# Substitution by substitution: a nanobody against a TNase-like protein

The starting design was a 121-residue nanobody (VHH), modelled against a TNase-like domain-containing protein from Alphaproteobacteria. It sat on a patch of helix, strand and loop, which it reached with CDR3, CDR2 and a little of its framework.

Target sequence: MFSSLILLAAASQCVAYVHDGDTLKRCDGQRLRLALIDAPEVAGSPSCQPRKRTTHWCDNAKGQAAKAALQRFMASGPVTIKYIGQQDFYGRPLVKVIVDGKDAGDYLIARGLARRWAR

Starting nanobody: EVQLLESGGGEVQPGGSLRLSCAASGFTSSFNNMHWYRQAPGKQREWVSTILLNGITSYASSVKGRFTISRDNAKNTLYLQMSSLRAEDTAVYYCAKAEGAFALEGSLAYWGQGTLVTVKP

Predicted starting complex, target first:
Amino acid sequence: MFSSLILLAAASQCVAYVHDGDTLKRCDGQRLRLALIDAPEVAGSPSCQPRKRTTHWCDNAKGQAAKAALQRFMASGPVTIKYIGQQDFYGRPLVKVIVDGKDAGDYLIARGLARRWAR
Amino acid sequence: EVQLLESGGGEVQPGGSLRLSCAASGFTSSFNNMHWYRQAPGKQREWVSTILLNGITSYASSVKGRFTISRDNAKNTLYLQMSSLRAEDTAVYYCAKAEGAFALEGSLAYWGQGTLVTVKP
Repeated sequence: MFSSLILLAAASQCVAYVHDGDTLKRCDGQRLRLALIDAPEVAGSPSCQPRKRTTHWCDNAKGQAAKAALQRFMASGPVTIKYIGQQDFYGRPLVKVIVDGKDAGDYLIARGLARRWAR
Repeated sequence: EVQLLESGGGEVQPGGSLRLSCAASGFTSSFNNMHWYRQAPGKQREWVSTILLNGITSYASSVKGRFTISRDNAKNTLYLQMSSLRAEDTAVYYCAKAEGAFALEGSLAYWGQGTLVTVKP
């Protein structure tokens, strides 16, 4: 029995890709936000359209580096995603990403590829 | 349907070497993001090594420096070269493909039947 139960478990624990340095996309399409950090937005991000209003950290070179670093961190061993039970302002679940007891957000901040989001 | 078949297991003396293979079939796209796991008698299955599509490799601390993961995408085959084998490496070895890109806890999609490695005392 290859059952619906097994498929549901796999989908809920499945990351399709790293979207950018602070955002993951699950295999079911849900976006996840790394808790309490901010990584630079990459070129083409809706938040970083040319001209006009932004308070977002827009830096394509650092954004690409942060994305790549998060990919490498998550590849470095078995990944645990901890849902902290809250959502960000845009309704994305907030998560901690842990590999070998180490937090992805701390890893990125230590490398200058993310910064602690205020409060 | 995706199928994975491990081979290359056997008995070996301590300090010896073995090369495990995992033949993959039924994939409709690139052979990507593959893992080795092992399960010793009476123990939980444990992660051993990962290779990502972009070539990044990683290893459990207990095997780092002794095992090497690799793949041949043209043959849809994953390998584990094991050297300096120890009694504690005795286990059934499985290749696996998790759903998605990474080895998330609980994201099991496809497993082989396993190949037994016995390191004689």

All structures and effects described here came from computational prediction, and none was measured. Numbering is sequential along each chain and follows no antibody scheme.

In CDR3, the backbone of Ala101 hydrogen-bonded to that of target Val15, while Ala103 and Glu105 did the same with target Val79. Binder Phe102 lay against target Val15, Val18, Met74 and Ala75, binder Leu104 against target Gln13, Val15, Val79 and Ile81, and binder Glu99 against target Cys14.

In CDR2, Leu52 met target Ala75, Ile56 met target Arg72, and Ser58 hydrogen-bonded to the backbone of target Ala75. Framework Trp47 covered target Ser76, Gly77 and Pro78. Each round applied script-chosen substitutions to the best design so far, called the baseline.

## Round 1: Glu105 to Phe

Changing Glu105 to Phe in CDR3 appeared highly detrimental to predicted binding. Glutamate had bonded to target Val79 through its backbone, and the variant could not be placed reliably. Phenylalanine offers the same backbone groups, so its bulky ring may have been hard to fit beside that pairing.

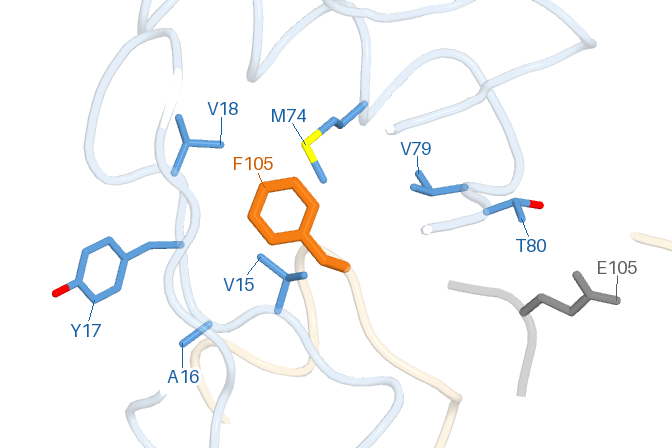
Glu105 to Phe laid onto the baseline pose, with the old side chain gray, the new one orange and target residues, including Val79 and Thr80, blue. The close-ups each come from a single predicted structure, whose polar contacts are dashed; only those that persist from model to model count as bonds in the text.

## Round 2: Ile56 to Glu, Ser58 to Ala, Leu104 to Ser

Once Ile56 became Glu, Ser58 became Ala and Leu104 became Ser, the nanobody was predicted to bind far more loosely. No dependable complex emerged. The substitutions put a charge where isoleucine had met target Arg72, removed the hydroxyl near target Ala75, and set a small polar residue against target Val15, Val79 and Ile81. Lost hydrophobic packing was a plausible cause, though no single change could be blamed.

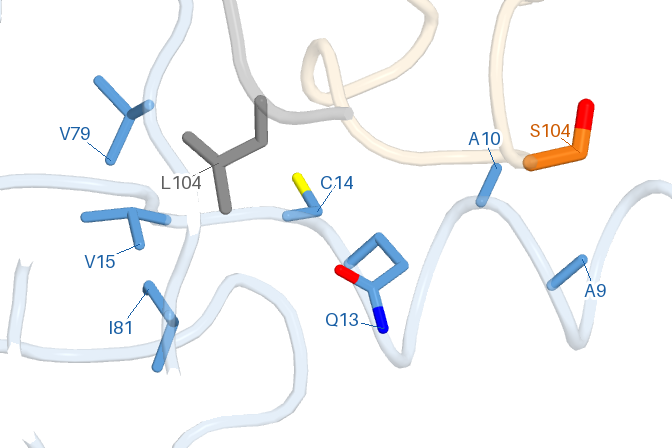
Leu104 to Ser on the baseline pose, with target Gln13, Val15, Val79 and Ile81.

## Round 3: Ser107 to Asp

For Ser107 to Asp in CDR3, the computed verdict was strongly destabilizing for binding. Serine had only grazed target Gln13, yet with aspartate the nanobody's position became uncertain. So faint a contact did not explain the loss.

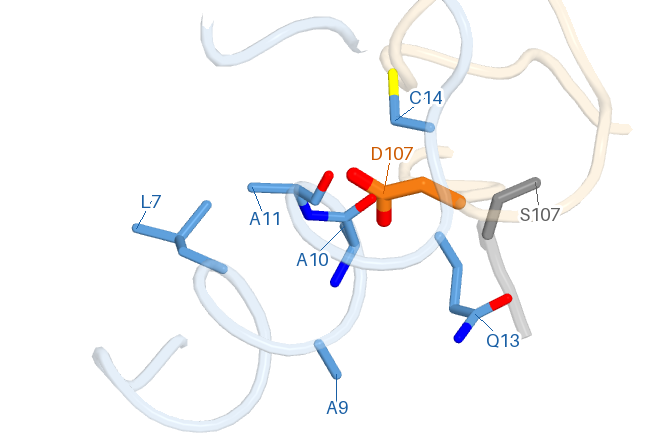
Ser107 to Asp on the baseline pose, near target Ala10, Gln13 and Cys14.

## Round 4: Glu105 to Asn

Incorporating Glu105 to Asn was predicted to reduce affinity, though less severely than phenylalanine had. The modelled arrangement was too doubtful to show whether the backbone bond to target Val79 survived. Asparagine is shorter, uncharged and poorly suited to extended backbone conformations, which may have weakened the pairing.

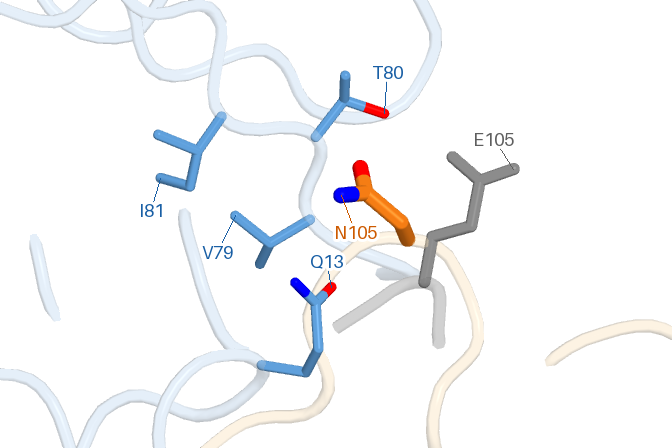
Glu105 to Asn beside target Val79, Thr80 and Ile81.

## Round 5: Gly100 to Met

After Gly100 to Met in CDR3, modelled binding was sharply reduced. Glycine had brushed target Cys14, Val15 and Cys27, whereas the variant found no convincing placement. Having no side chain, glycine may have let the loop approach closely or bend in a way that methionine could not.

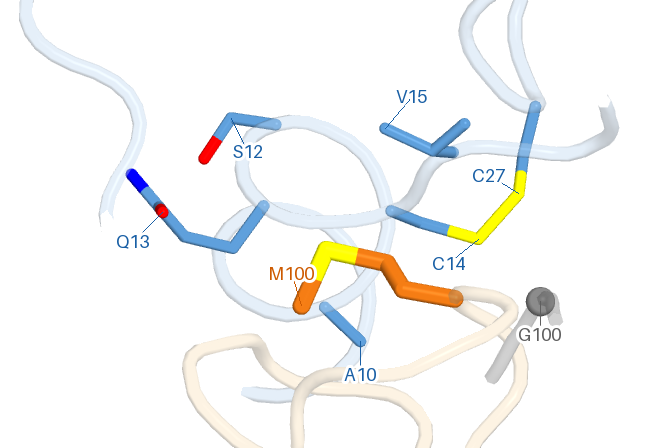
Gly100 to Met on the baseline pose, facing target Cys14, Val15 and Cys27.

## Round 6: Glu99 to Arg, Ala101 to Val, Ala103 to Val

Relative to the baseline, Glu99 to Arg with Ala101 to Val and Ala103 to Val greatly lowered predicted affinity. Glutamate had rested on target Cys14, and the alanines had made backbone bonds to target Val15 and Val79. The new contacts could not be established. Branched valines might have crowded those close backbone approaches, but their effect was not isolated.

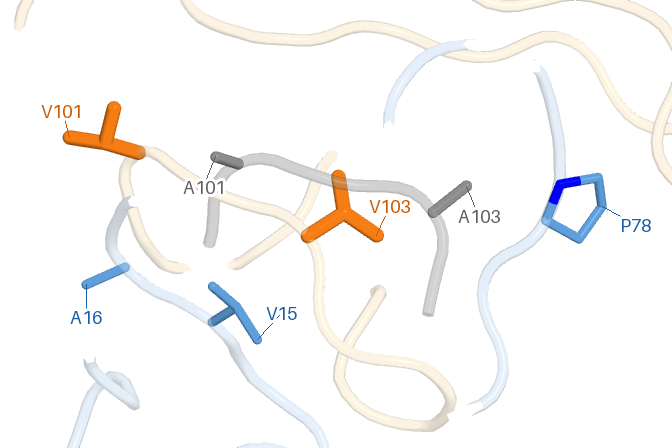
Ala101 to Val and Ala103 to Val on the baseline pose, with target Val15, Ala16 and Pro78.

## Round 7: Phe102 to His

Phe102 to His appeared very harmful to computed binding. Phenylalanine had occupied the nonpolar surface formed by target Val15, Val18, Met74 and Ala75, and histidine left the binding mode unresolved. Its smaller, more polar ring was probably a poor match for that surface.

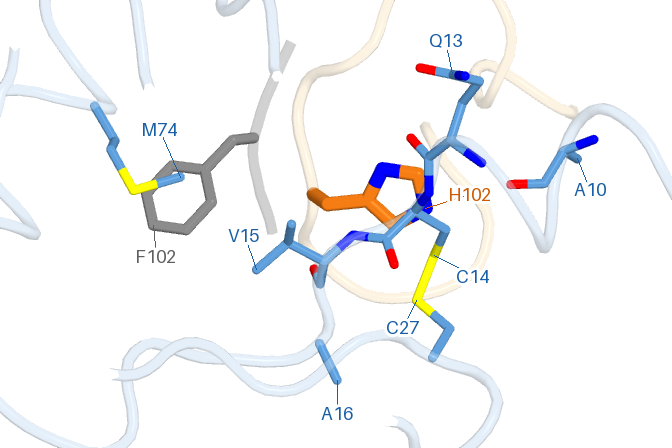
Phe102 to His on the baseline pose, near target Val15 and Met74.

## Round 8: Gly100 to Trp

With Gly100 changed to Trp, the nanobody was expected to hold the target much more loosely. The light contacts with target Cys14, Val15 and Cys27 gave way to an unreliable model. As with methionine, lack of room or lost backbone freedom was a likely reason. The starting design remained the baseline.

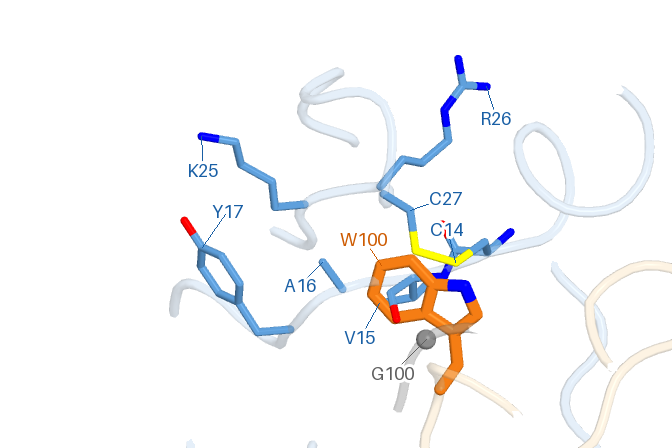
Gly100 to Trp on the baseline pose, with target Cys14, Val15 and Cys27.

## Round 9: Glu99 to Arg, Leu104 to Val, Glu105 to Ile

The prediction for Glu99 to Arg, Leu104 to Val and Glu105 to Ile together was stabilizing for binding, and all three entered the baseline. Arg99 lay against target Cys14, as glutamate had. Val104 kept target Gln13, Val79 and Ile81 but no longer reached Val15, and Ile105 preserved the backbone bond to target Val79.

Valine and isoleucine branch at the beta carbon and favor extended backbones, so they may have steadied the pairing. The loop also lost two negative charges and gained a positive one. The credit belonged to the set as a whole.

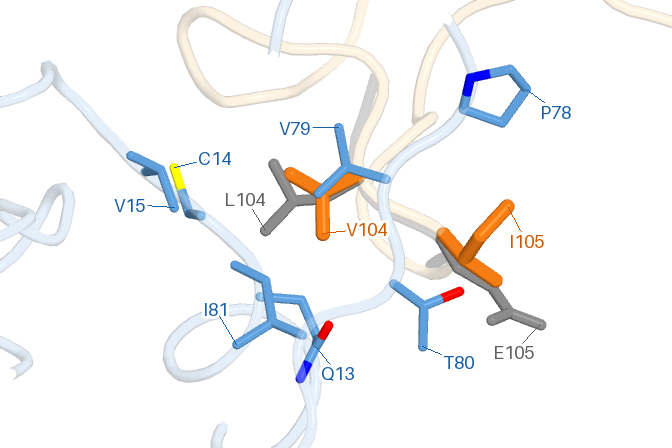
Leu104 to Val and Glu105 to Ile against target Gln13, Pro78, Val79 and Ile81.

## Round 10: Ala103 to Tyr

Introducing Ala103 to Tyr was predicted to cut affinity steeply. Alanine had paired with the backbone of target Val79, and the tyrosine variant had no trustworthy fit. A large ring probably obstructed that approach, a reading consistent with the round that placed valine here.

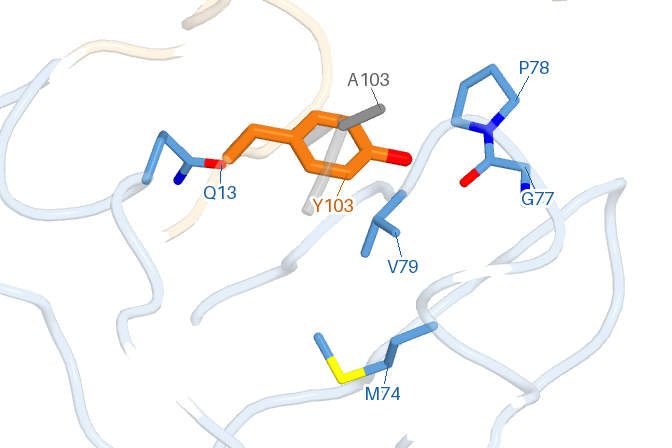
Ala103 to Tyr on the baseline pose, near target Met74, Pro78 and Val79.

## Round 11: Gly100 to Trp

Predicted binding after Gly100 to Trp, now made in the revised CDR3, was again greatly reduced. Glycine had still skimmed target Cys14, Val15 and Cys27, and tryptophan again left the complex ill defined. The neighboring substitutions had apparently not relieved the constraint.

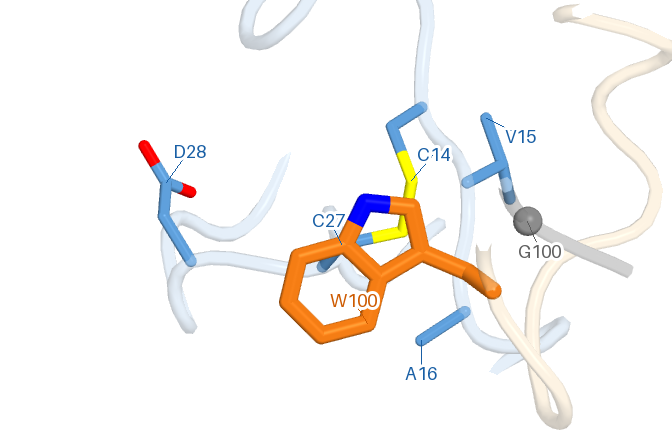
Gly100 to Trp on the baseline pose, beside target Cys14, Val15, Cys27 and Asp28.

## Round 12: Ser58 to Gly

Compared with the baseline, Ser58 to Gly in CDR2 raised predicted affinity and was carried forward. The hydrogen bond to target Ala75 dwindled to a glancing contact. Elsewhere, binder Phe102 lost packing against target Gln71, as did binder Val104 against target Ile81. These losses did not account for the gain, although they showed that the serine's hydrogen bond was dispensable in the model.

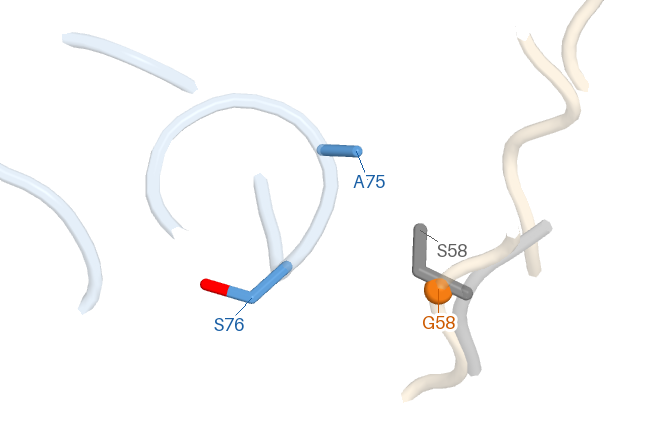
Ser58 to Gly next to target Ala75 and Ser76.

## Round 13: Asn54 to Tyr, Arg99 to Thr, Ile105 to Leu

Combining Asn54 to Tyr, Arg99 to Thr and Ile105 to Leu appeared strongly detrimental to modelled binding. In CDR2, Asn54 had lightly touched target Gln71, while Tyr54 made no consistent contact. Thr99 grazed target Cys14 and Cys27, much as arginine did in this baseline.

Leu105 kept the backbone bond to target Val79 but lost isoleucine's packing against target Pro78. That hinted that side-chain shape mattered here, although the other substitutions could have contributed.

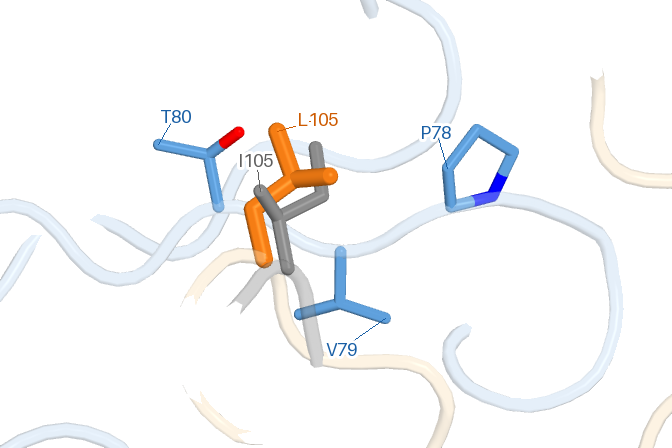
Ile105 to Leu beside target Pro78, Val79 and Thr80.

## Round 14: Asn54 to Asp, Phe102 to Met, Ser107 to Arg

Once it carried Asn54 to Asp, Phe102 to Met and Ser107 to Arg, the nanobody was predicted to bind far more weakly. Its placement was unclear. Charges had replaced neutral residues near target Gln71 and Gln13, and a flexible chain had replaced the ring on target Val15, Val18 and Met74. Losing that ring was a reasonable suspect, given the histidine result, but was not tested separately here.

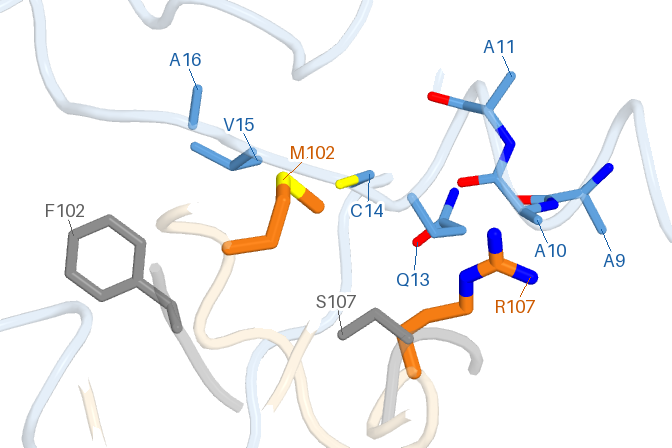
Phe102 to Met and Ser107 to Arg on the baseline pose, with target Gln13, Cys14 and Val15.

## Round 15: Ser107 to Asp

Ser107 to Asp, made in the current baseline, was computed to stabilize binding and was kept. Where serine had only brushed target Gln13, aspartate settled against both Gln13 and Cys14.

The same substitution had fared very badly in round 3, when the binder still carried Glu99 and Glu105. Another negative charge may have been easier to accommodate once those were gone, though positions 58 and 104 had also changed.

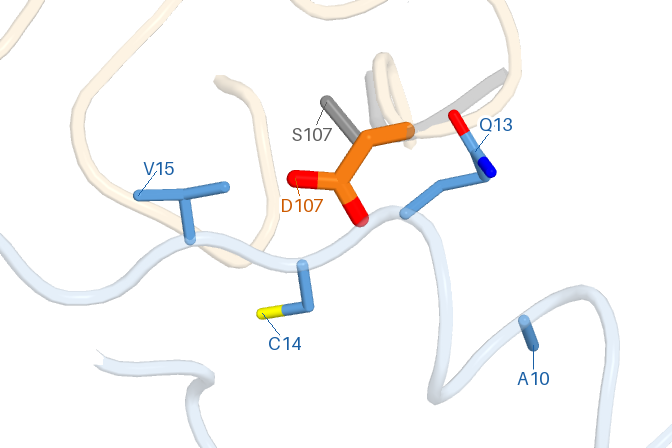
Ser107 to Asp with target Ala10, Gln13, Cys14 and Val15.

## Round 16: Thr50 to Tyr, Gly58 to Arg, Gly100 to Ala

Incorporating Thr50 to Tyr, Gly58 to Arg and Gly100 to Ala was expected to reduce affinity greatly. In CDR2, Thr50 had pressed on target Ala75 and Gly58 had just reached it, while Gly100 in CDR3 lay near target Cys14, Val15 and Cys27. The variant gave no credible complex. Every change added bulk, so crowding at either site was plausible.

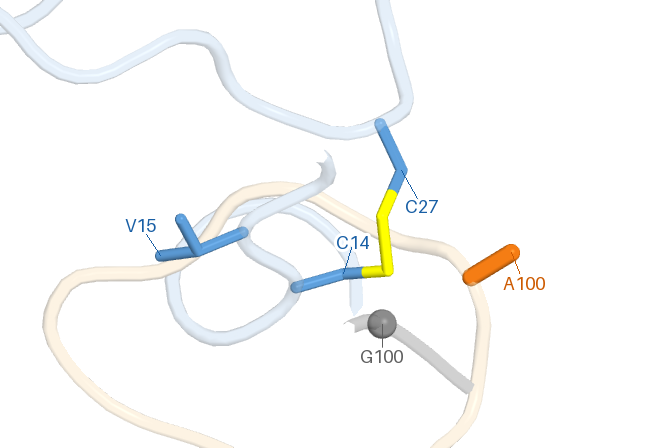
Gly100 to Ala on the baseline pose, facing target Cys14, Val15 and Cys27.

## Round 17: Leu52 to Phe, Tyr59 to Lys, Phe102 to Ser

After Leu52 to Phe, Tyr59 to Lys and Phe102 to Ser, predicted binding fell far below the baseline. Leu52 had leaned on target Ala75, and its CDR2 neighbor Tyr59 had grazed target Ser76. No new contacts could be assigned with confidence. Serine was unlikely to cover target Val15, Val18 and Met74 as phenylalanine had, but its share of the loss was unknown.

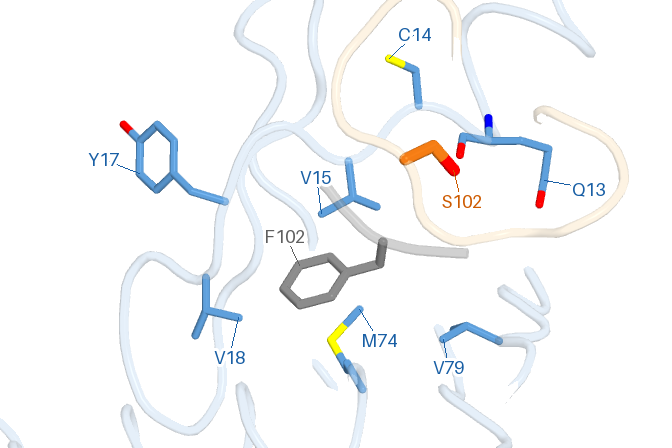
Phe102 to Ser on the baseline pose, with target Val15, Val18 and Met74.

## The resulting design

The best design was that of round 15, carrying Ser58 to Gly, Glu99 to Arg, Leu104 to Val, Glu105 to Ile and Ser107 to Asp. Its predicted binding was far better than that of the start, and its interface was modelled with confidence. In that model, binder Asn54 hydrogen-bonded to target Gln71, and binder Val104 again reached target Ile81.

Final nanobody: EVQLLESGGGEVQPGGSLRLSCAASGFTSSFNNMHWYRQAPGKQREWVSTILLNGITGYASSVKGRFTISRDNAKNTLYLQMSSLRAEDTAVYYCAKARGAFAVIGDLAYWGQGTLVTVKP

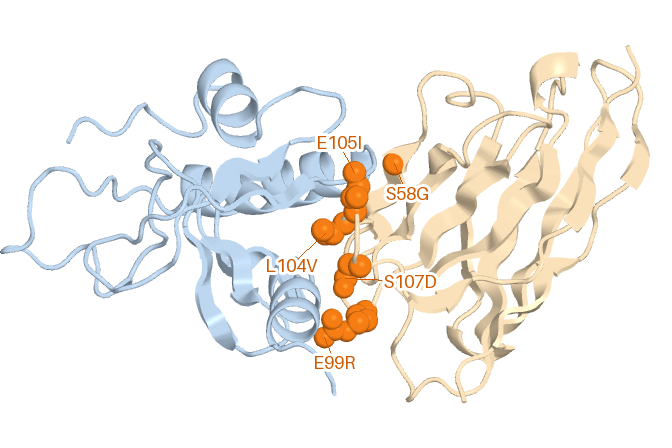
The whole final complex, with the target pale blue, the binder pale orange and the side chains that differ from the start as orange spheres.

## What this target wants from a binder

The predictions favored a CDR3 that paired its backbone with target Val15 and Val79 through binder positions 101, 103 and 105. Around those bonds they favored glycine at 100, small residues at 103 and less certainly at 101, and phenylalanine at 102 to cover target Val15, Val18 and Met74.

Beta-branched, nonpolar Val104 and Ile105 suited the surface around target Pro78, Val79 and Ile81, although they were only introduced together with Arg99, beside target Cys14. Binder Asp107 was favored against target Gln13 and Cys14 only in the revised background, so a rejected substitution can be worth retesting after its neighbors change.

Across the target's stretch from Gln71 to Pro78, the preferred model kept packing from binder Trp47, Thr50, Leu52 and Ile56, a hydrogen bond from Asn54, and glycine at 58.

The predictions argued against bulk at binder positions 100 and 103, replacing Phe102, and phenylalanine or asparagine at 105. Larger residues facing target Ala75, serine at binder 104 and leucine at binder 105 also looked unfavorable, but were seen only in combination with other substitutions.